Side-chain substitutions in a minibinder against a Halorussus DUF7344 protein

The target, a DUF7344 domain-containing protein from Halorussus (possibly one domain of it): MSDTNRLGATDAENGLRTTETADDAALNQAFDVLGDRRRRAVLETLYAADEPARSIEDLAGVLARGPDGSDRERALVGLHHSTLPRLADEGVVDFDPRTDVVRYRGTDPLDELLDVLVDESDCPD

The starting design, an 87-residue minibinder: SYREILRRLMRFILRYLARVIRDVNEDDRREMERIRRRLEENFDSMSDEEIIRLGRRLIAILRAHARGPMAEFLEELFERIVRRMRQ

Folding the sequences together gives this model.
Amino acid sequence: MSDTNRLGATDAENGLRTTETADDAALNQAFDVLGDRRRRAVLETLYAADEPARSIEDLAGVLARGPDGSDRERALVGLHHSTLPRLADEGVVDFDPRTDVVRYRGTDPLDELLDVLVDESDCPD
Amino acid sequence: SYREILRRLMRFILRYLARVIRDVNEDDRREMERIRRRLEENFDSMSDEEIIRLGRRLIAILRAHARGPMAEFLEELFERIVRRMRQ
């Protein structure tokens, strides 16, 4: 029963946080989301796709052939129990477990980082 | 802009290092503080190549003091942003 003082400082109590930094918070969230290789692979796959939504089966196939080299069933388990719930909690995908469809829902600044990470090779060099 | 993304990445790396390093040697501590100040005070007057050189010094500190998937990601992202800035 600790709390006895929650006296807010005046400006913080007024809710005026002038240095935010909402843009900084969004970038920090994007860096944290992309810091895990499996989350990154899912987002790159969804972001690069011509279609806005993909089945989890298609994602599992792509991930099974990726750098982690797991089989499709392990990729499906990881997607269902870890990767997609975390991405959905962050609001960067919609995952409908009734249909097993995933849709990318990110915006800037995550889009800008994904553009960087998806290596576009239309430059001749 | 990619130079603004790079500035923000470098600020993130500085904050990340401050949380994960407990005993950084004095030379690296001074260099991190110098990098932080240049990003805060001089960024708009710096050329892209100067920003990139400053960033490479920060990446060297990151490689010396941090290990694991986050550090690897931050370095890879830095190099990709640099490639986009030079195109």

The site centred on a hydrophobic patch formed by the target's Leu27, Phe31, Leu34, Leu113, Val116 and Leu117. Around it lay Gly35 and polar or charged target residues, including Asp24, Asn28, Arg37, Arg40 and Glu112. The binder rested its first and fourth helices against this surface.

All structures and changes in binding described here were predicted by computer, and none was measured experimentally. Each mutant carried one substitution in the binder and was compared with the parent sequence, meaning the best design up to that point.

Mutant 1 had valine in place of Leu9, a residue of the first helix that lay against the target's Phe31. The modelled interface was essentially unchanged, and the parent sequence was kept. Valine only grazed target Phe31 and Leu113, but binder Leu74 now met Phe31 and binder Arg8 formed a salt bridge with target Glu112. Such gains may have offset the shorter side chain and the contacts lost elsewhere.

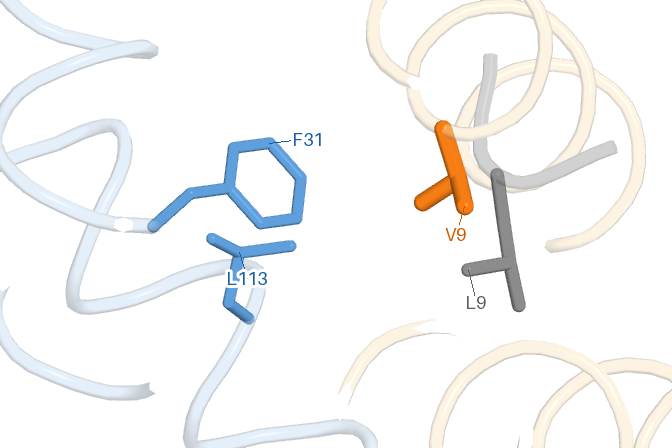
Valine (orange) in place of Leu9 (gray), with the target's Phe31 and Leu113 in blue. Here and below, any dashes link polar atoms that lie close in one sampled model; the text counts only contacts that most of the models share.

Mutant 2 put lysine in place of Leu77, which sat on the fourth helix among the target's Phe31, Leu113 and Val116. This was expected to reduce affinity, so leucine stayed. The binder adopted a different pose, with the lysine touching target Leu117 and pairing with Glu120. Burying a charge among hydrophobic groups is costly, which probably favored the move toward an acidic partner.

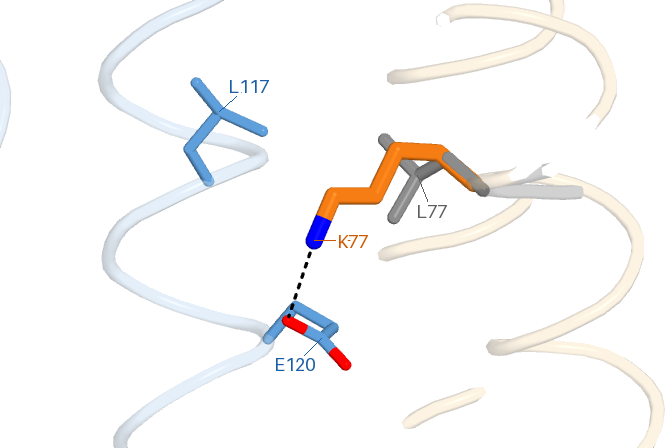
Lysine in place of Leu77, with target Leu117 and Glu120 and the old binder overlaid on the new pose.

Mutant 3 carried tyrosine in place of Glu72, a fourth-helix residue with no consistent target contact. The modelled interface neither improved nor deteriorated, and the substitution was not adopted. Tyrosine found no lasting partner either, suggesting that an aromatic ring had little to pack against here.

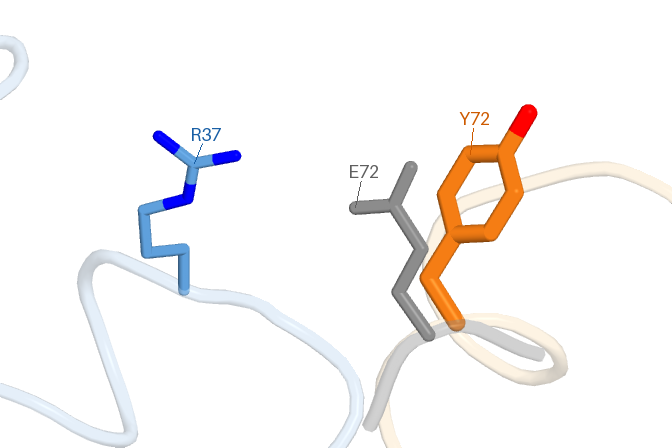
Tyrosine in place of Glu72, shown with target Arg37.

Mutant 4 had glutamine in place of Phe73, whose ring reached from the fourth helix to the target's Leu34, Gly35, Arg40 and Leu117. The modelled interface deteriorated sharply, and the parent sequence stood. The binder could no longer be placed with confidence, leaving no new contacts to interpret. A polar amide was presumably a poor match for the two target leucines.

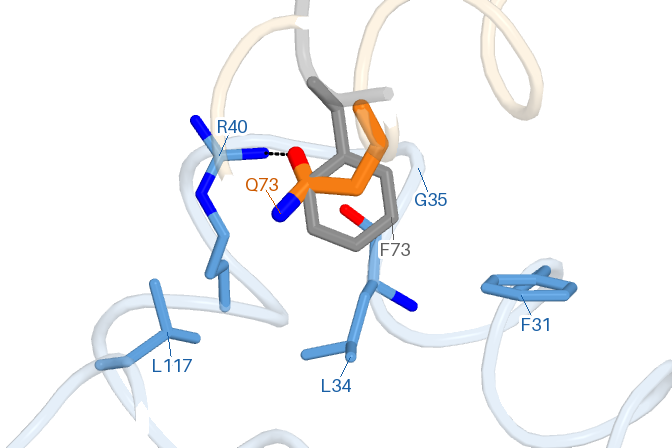
Glutamine in place of Phe73, with target Phe31, Leu34, Gly35, Arg40 and Leu117.

Mutant 5 put asparagine in place of Phe73, removing the same ring from between target Leu34, Gly35, Arg40 and Leu117. It was expected to reduce affinity greatly and was dropped. Again no reliable pose emerged. Two amides of different length had fared alike, pointing to polarity as a likely problem.

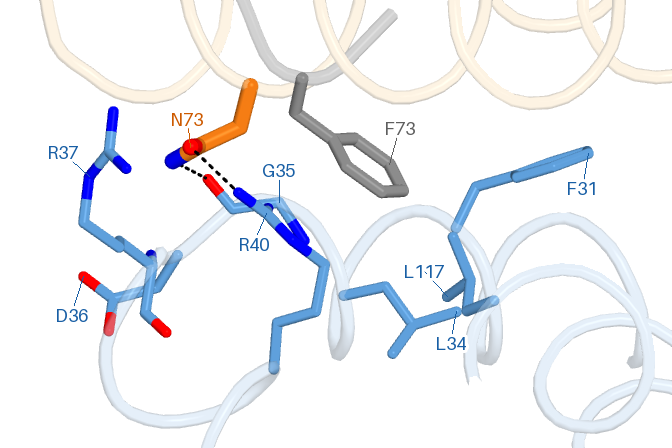
Asparagine in place of Phe73, with target residues including Leu34, Gly35, Arg40 and Leu117.

Mutant 6 carried isoleucine in place of Phe12, which lay on the first helix against the target's Asn28 and Phe31. Predicted affinity stayed about level, and phenylalanine was retained. The binder took a different pose, however, in which isoleucine met target Phe31, Leu113 and Val116. The new packing may have compensated for the lost ring, so the result did not show that the two residues were interchangeable within one pose.

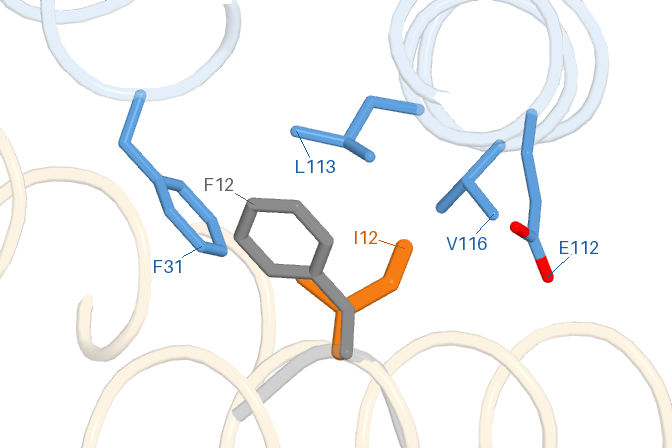
Isoleucine in place of Phe12, with target Phe31, Glu112, Leu113 and Val116 and the old binder overlaid on the new pose.

Mutant 7 had glutamine in place of Glu72, which lacked a regular partner on the target. No appreciable change in affinity was expected, and the parent sequence remained. Glutamine made no persistent contact, although binder Arg84 now touched target Val116. As with tyrosine, losing the negative charge seemed to matter little in this background.

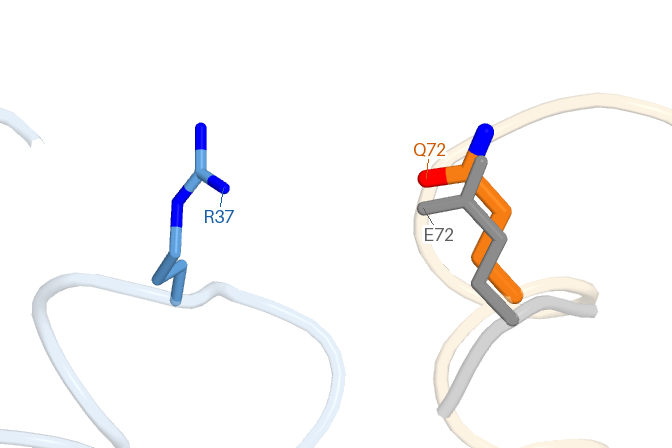
Glutamine in place of Glu72, shown with target Arg37.

Mutant 8 put glycine in place of Phe73, deleting the side chain that touched target Leu34, Gly35, Arg40 and Leu117. The modelled interface deteriorated, and glycine was not kept. It only brushed Gly35 and Arg40, while a shift in pose brought binder Met70 to target Asp32 and binder Glu76 into a salt bridge with Arg40. These contacts apparently could not replace the missing hydrophobic bulk, and glycine also tends to destabilize helices.

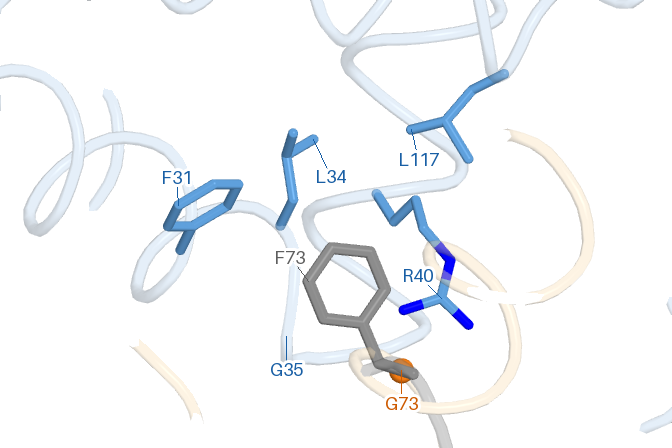
Glycine in place of Phe73, with target Phe31, Leu34, Gly35, Arg40 and Leu117.

Mutant 9 carried leucine in place of Phe73, again in the spot bounded by target Leu34, Gly35, Arg40 and Leu117. The modelled interface improved, and this mutant became the parent sequence. Leucine kept the contacts with Leu34, Arg40 and Leu117. Binder Leu74 also reached target Phe31, and binder Arg8 and Arg84 formed salt bridges with target Glu112 and Glu120, respectively. A smaller side chain that was still hydrophobic may have filled the space while letting its neighbours settle closer.

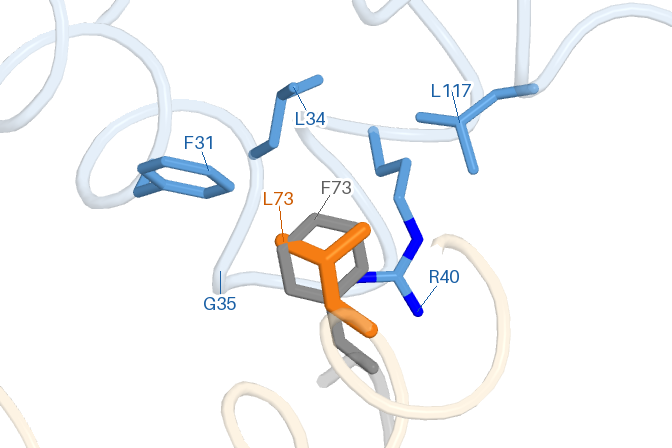
Leucine in place of Phe73, with target Phe31, Leu34, Gly35, Arg40 and Leu117.

Mutant 10 had lysine in place of Arg80, a fourth-helix residue that lay across target Val116 and Leu117 and hydrogen-bonded to the Leu117 backbone. The substitution was expected to enhance affinity and was carried forward. Lysine kept the Val116 contact and the hydrogen bond as the pose shifted. Binder Met70 gained a backbone-to-backbone hydrogen bond with target Gly35, binder Glu76 paired with target Arg40, and binder Arg83 met target Asp122. The slimmer cation may have allowed a fit that outweighed the losses, which included salt bridges from binder Arg15 and Arg84.

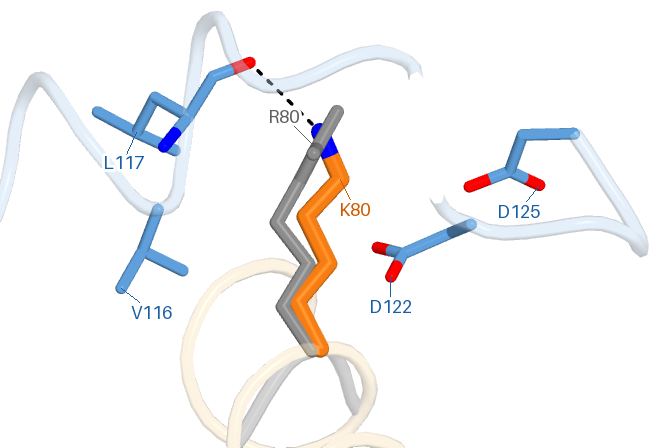
Lysine in place of Arg80, with target Val116, Leu117, Asp122 and Asp125 and the old binder overlaid on the new pose.

Mutant 11 put glutamine in place of Glu76, which formed a salt bridge from the fourth helix to target Arg40 and rested on target Leu117. The modelled interface held steady, so glutamate remained. Glutamine preserved the Leu117 contact but not the salt bridge, and binder Arg83 lost its packing against target Asp122. The charge pair with Arg40 probably contributed little, as is common where water competes for both partners.

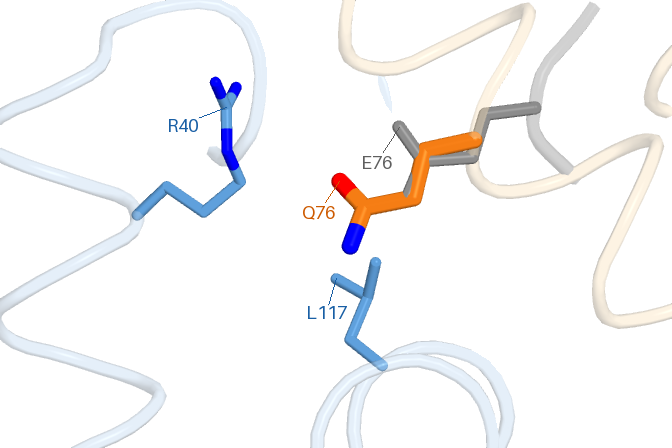
Glutamine in place of Glu76, with target Arg40 and Leu117.

Mutant 12 carried serine in place of Arg83, which lay against target Asp122 near the end of the fourth helix and formed a salt bridge with it. Serine was expected to reduce affinity and was set aside. It made no sustained contact with the target, presumably being too short, and lacking the charge, to engage the acidic tail.

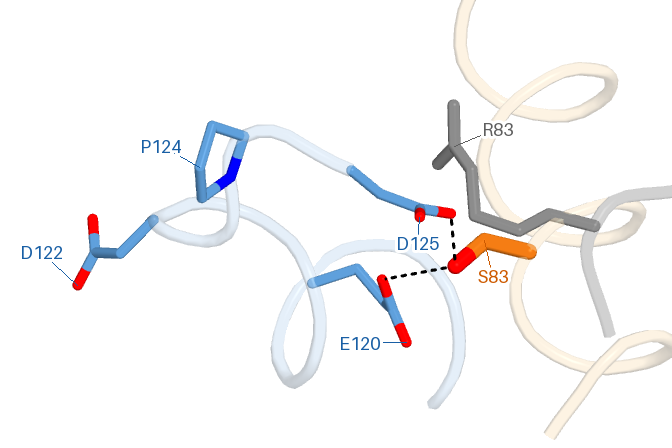
Serine in place of Arg83, with target Glu120, Asp122, Pro124 and Asp125.

Mutant 13 had histidine in place of Arg19, a first-helix residue without a consistent target contact. The modelled interface deteriorated severely, and arginine was kept. Histidine had no regular partner either, yet the pose shifted. Binder Met70 met target Phe31 and lost its hydrogen bond to Gly35, while binder Arg8 and Pro69 left target Leu27 and Arg37, respectively. Direct contacts at position 19 did not explain this result.

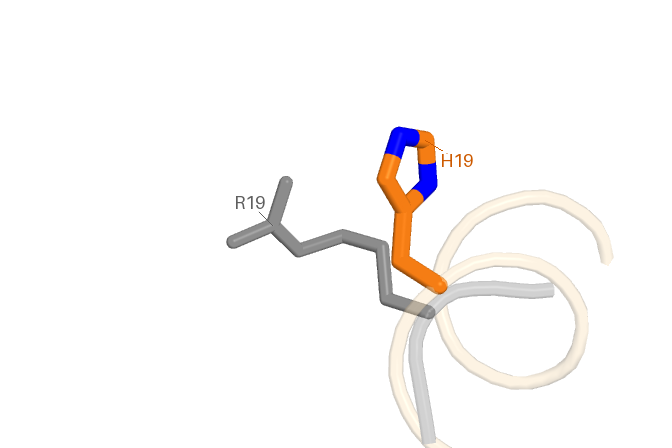
Histidine in place of Arg19, with the old binder overlaid on the new pose and no target residue near enough to draw.

Mutant 14 put leucine in place of Phe12, whose ring by now covered target Asn28, Phe31 and Asp32. A large reduction in affinity was expected, and the parent sequence stood. Leucine touched only Phe31. In the shifted pose, binder Met70 and Leu74 also met Phe31, but the hydrogen bond to target Gly35 and packing at target Leu27 and Asp122 were lost. The broad ring probably supported this particular arrangement; isoleucine had been tolerated in an earlier parent sequence and with a different pose.

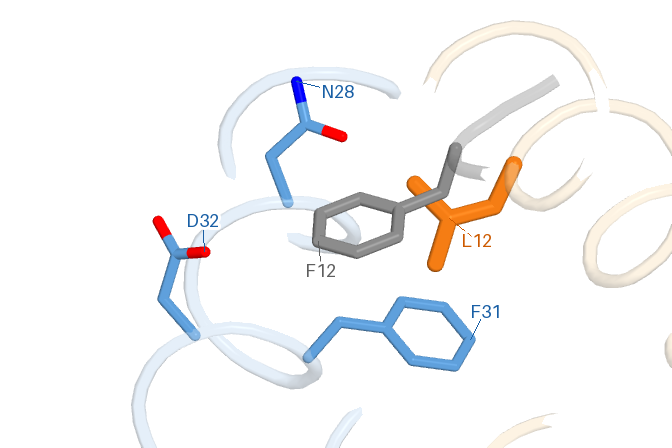
Leucine in place of Phe12, with target Asn28, Phe31 and Asp32.

Mutant 15 carried glycine in place of Leu73, which nestled against target Leu34, Arg40 and Leu117. The modelled interface deteriorated greatly, so leucine stayed. Glycine scarcely reached target Gly35 and Arg40, and as the pose shifted, binder Glu76 and Leu77 lost their packing on target Leu117 and Leu113, respectively. Despite some new contacts elsewhere, emptying this position seemed to disturb the next turn of the helix too.

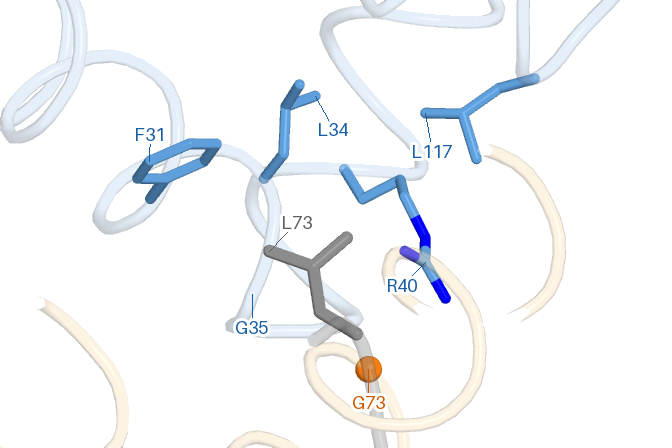
Glycine in place of Leu73, with target Phe31, Leu34, Gly35, Arg40 and Leu117.

Mutant 16 had histidine in place of Leu73, amid the same target residues, Leu34, Arg40 and Leu117. This was expected to reduce affinity severely and was not retained. No dependable pose was found. Histidine offered a ring, but a polar one, and like the amides it probably could not supply the hydrophobic packing of leucine or phenylalanine.

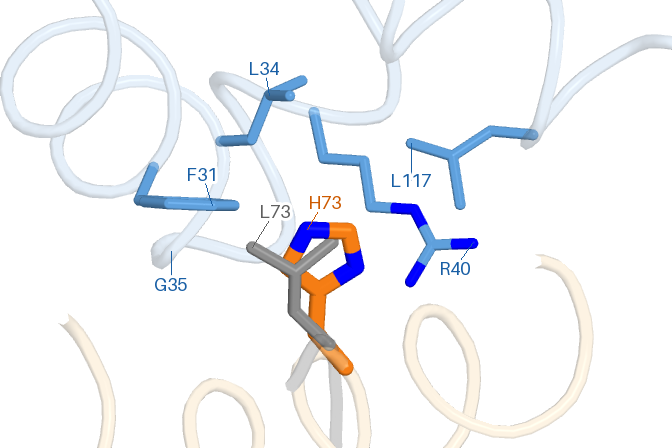
Histidine in place of Leu73, overlaid on the earlier design's pose, with target Phe31, Leu34, Gly35, Arg40 and Leu117.

Mutant 17 put leucine in place of Ile5, a first-helix residue that only skimmed target Glu112 and Leu113 in the parent sequence. The modelled interface improved, and the substitution was adopted. Leucine packed against Glu112, binder Arg15 reached target Glu20, and binder Leu74 regained target Phe31, although the Gly35 hydrogen bond and the packing on Asp122 were lost. Leucine branches farther from the backbone and favors helices more than isoleucine does, and either property may have helped.

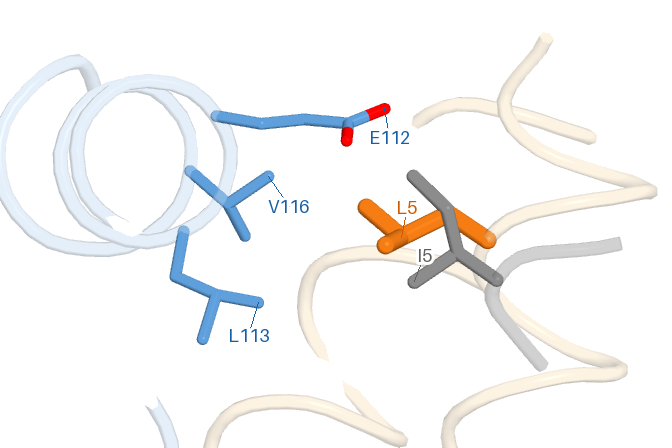
Leucine in place of Ile5, with target Glu112, Leu113 and Val116.

The best design overall was mutant 17, which combined leucine in place of Ile5, leucine in place of Phe73 and lysine in place of Arg80. Its interface was modelled with confidence and had improved greatly over that of the starting design.

The final sequence: SYRELLRRLMRFILRYLARVIRDVNEDDRREMERIRRRLEENFDSMSDEEIIRLGRRLIAILRAHARGPMAELLEELFEKIVRRMRQ

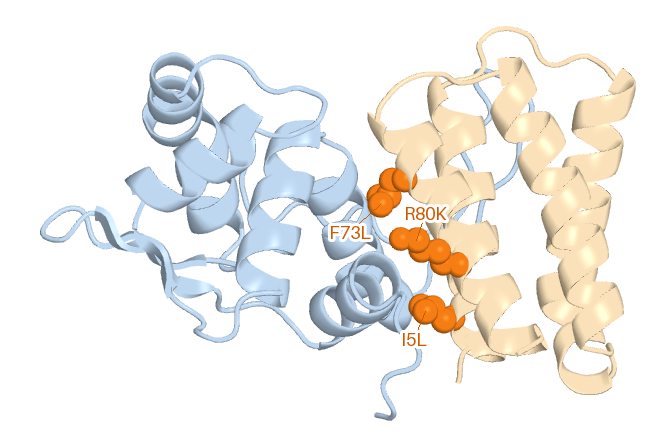
The whole final complex, with the target pale blue, the binder pale orange and the side chains that differ from the start as orange spheres.

Taken together, the predictions favored a binder that covered the target's hydrophobic patch with nonpolar side chains from two helices. On the fourth helix, position 73 needed hydrophobic bulk against target Leu34, Arg40 and Leu117, with leucine preferred to phenylalanine, while Leu77 covered target Phe31, Leu113 and Val116. On the first helix, the ring of Phe12 suited target Asn28 and Phe31 in the retained pose. Position 5 favored leucine over isoleucine, and position 9 accepted leucine or valine.

At the rim, the predictions favored lysine at binder position 80, lying on target Val116 and bonding to the Leu117 backbone. Arginine was preferred to serine at 83, near the target's acidic tail, although its contact there did not persist in the final model. Binder positions 72 and 76 tolerated the neutral residues tried, even though both glutamates formed salt bridges in the final complex.

The substitutions to avoid, according to the predictions, were polar residues or glycine at 73, lysine at 77, leucine at 12, serine at 83 and histidine at 19. The last of these showed that a residue with no steady contact of its own could still matter to the modelled interface.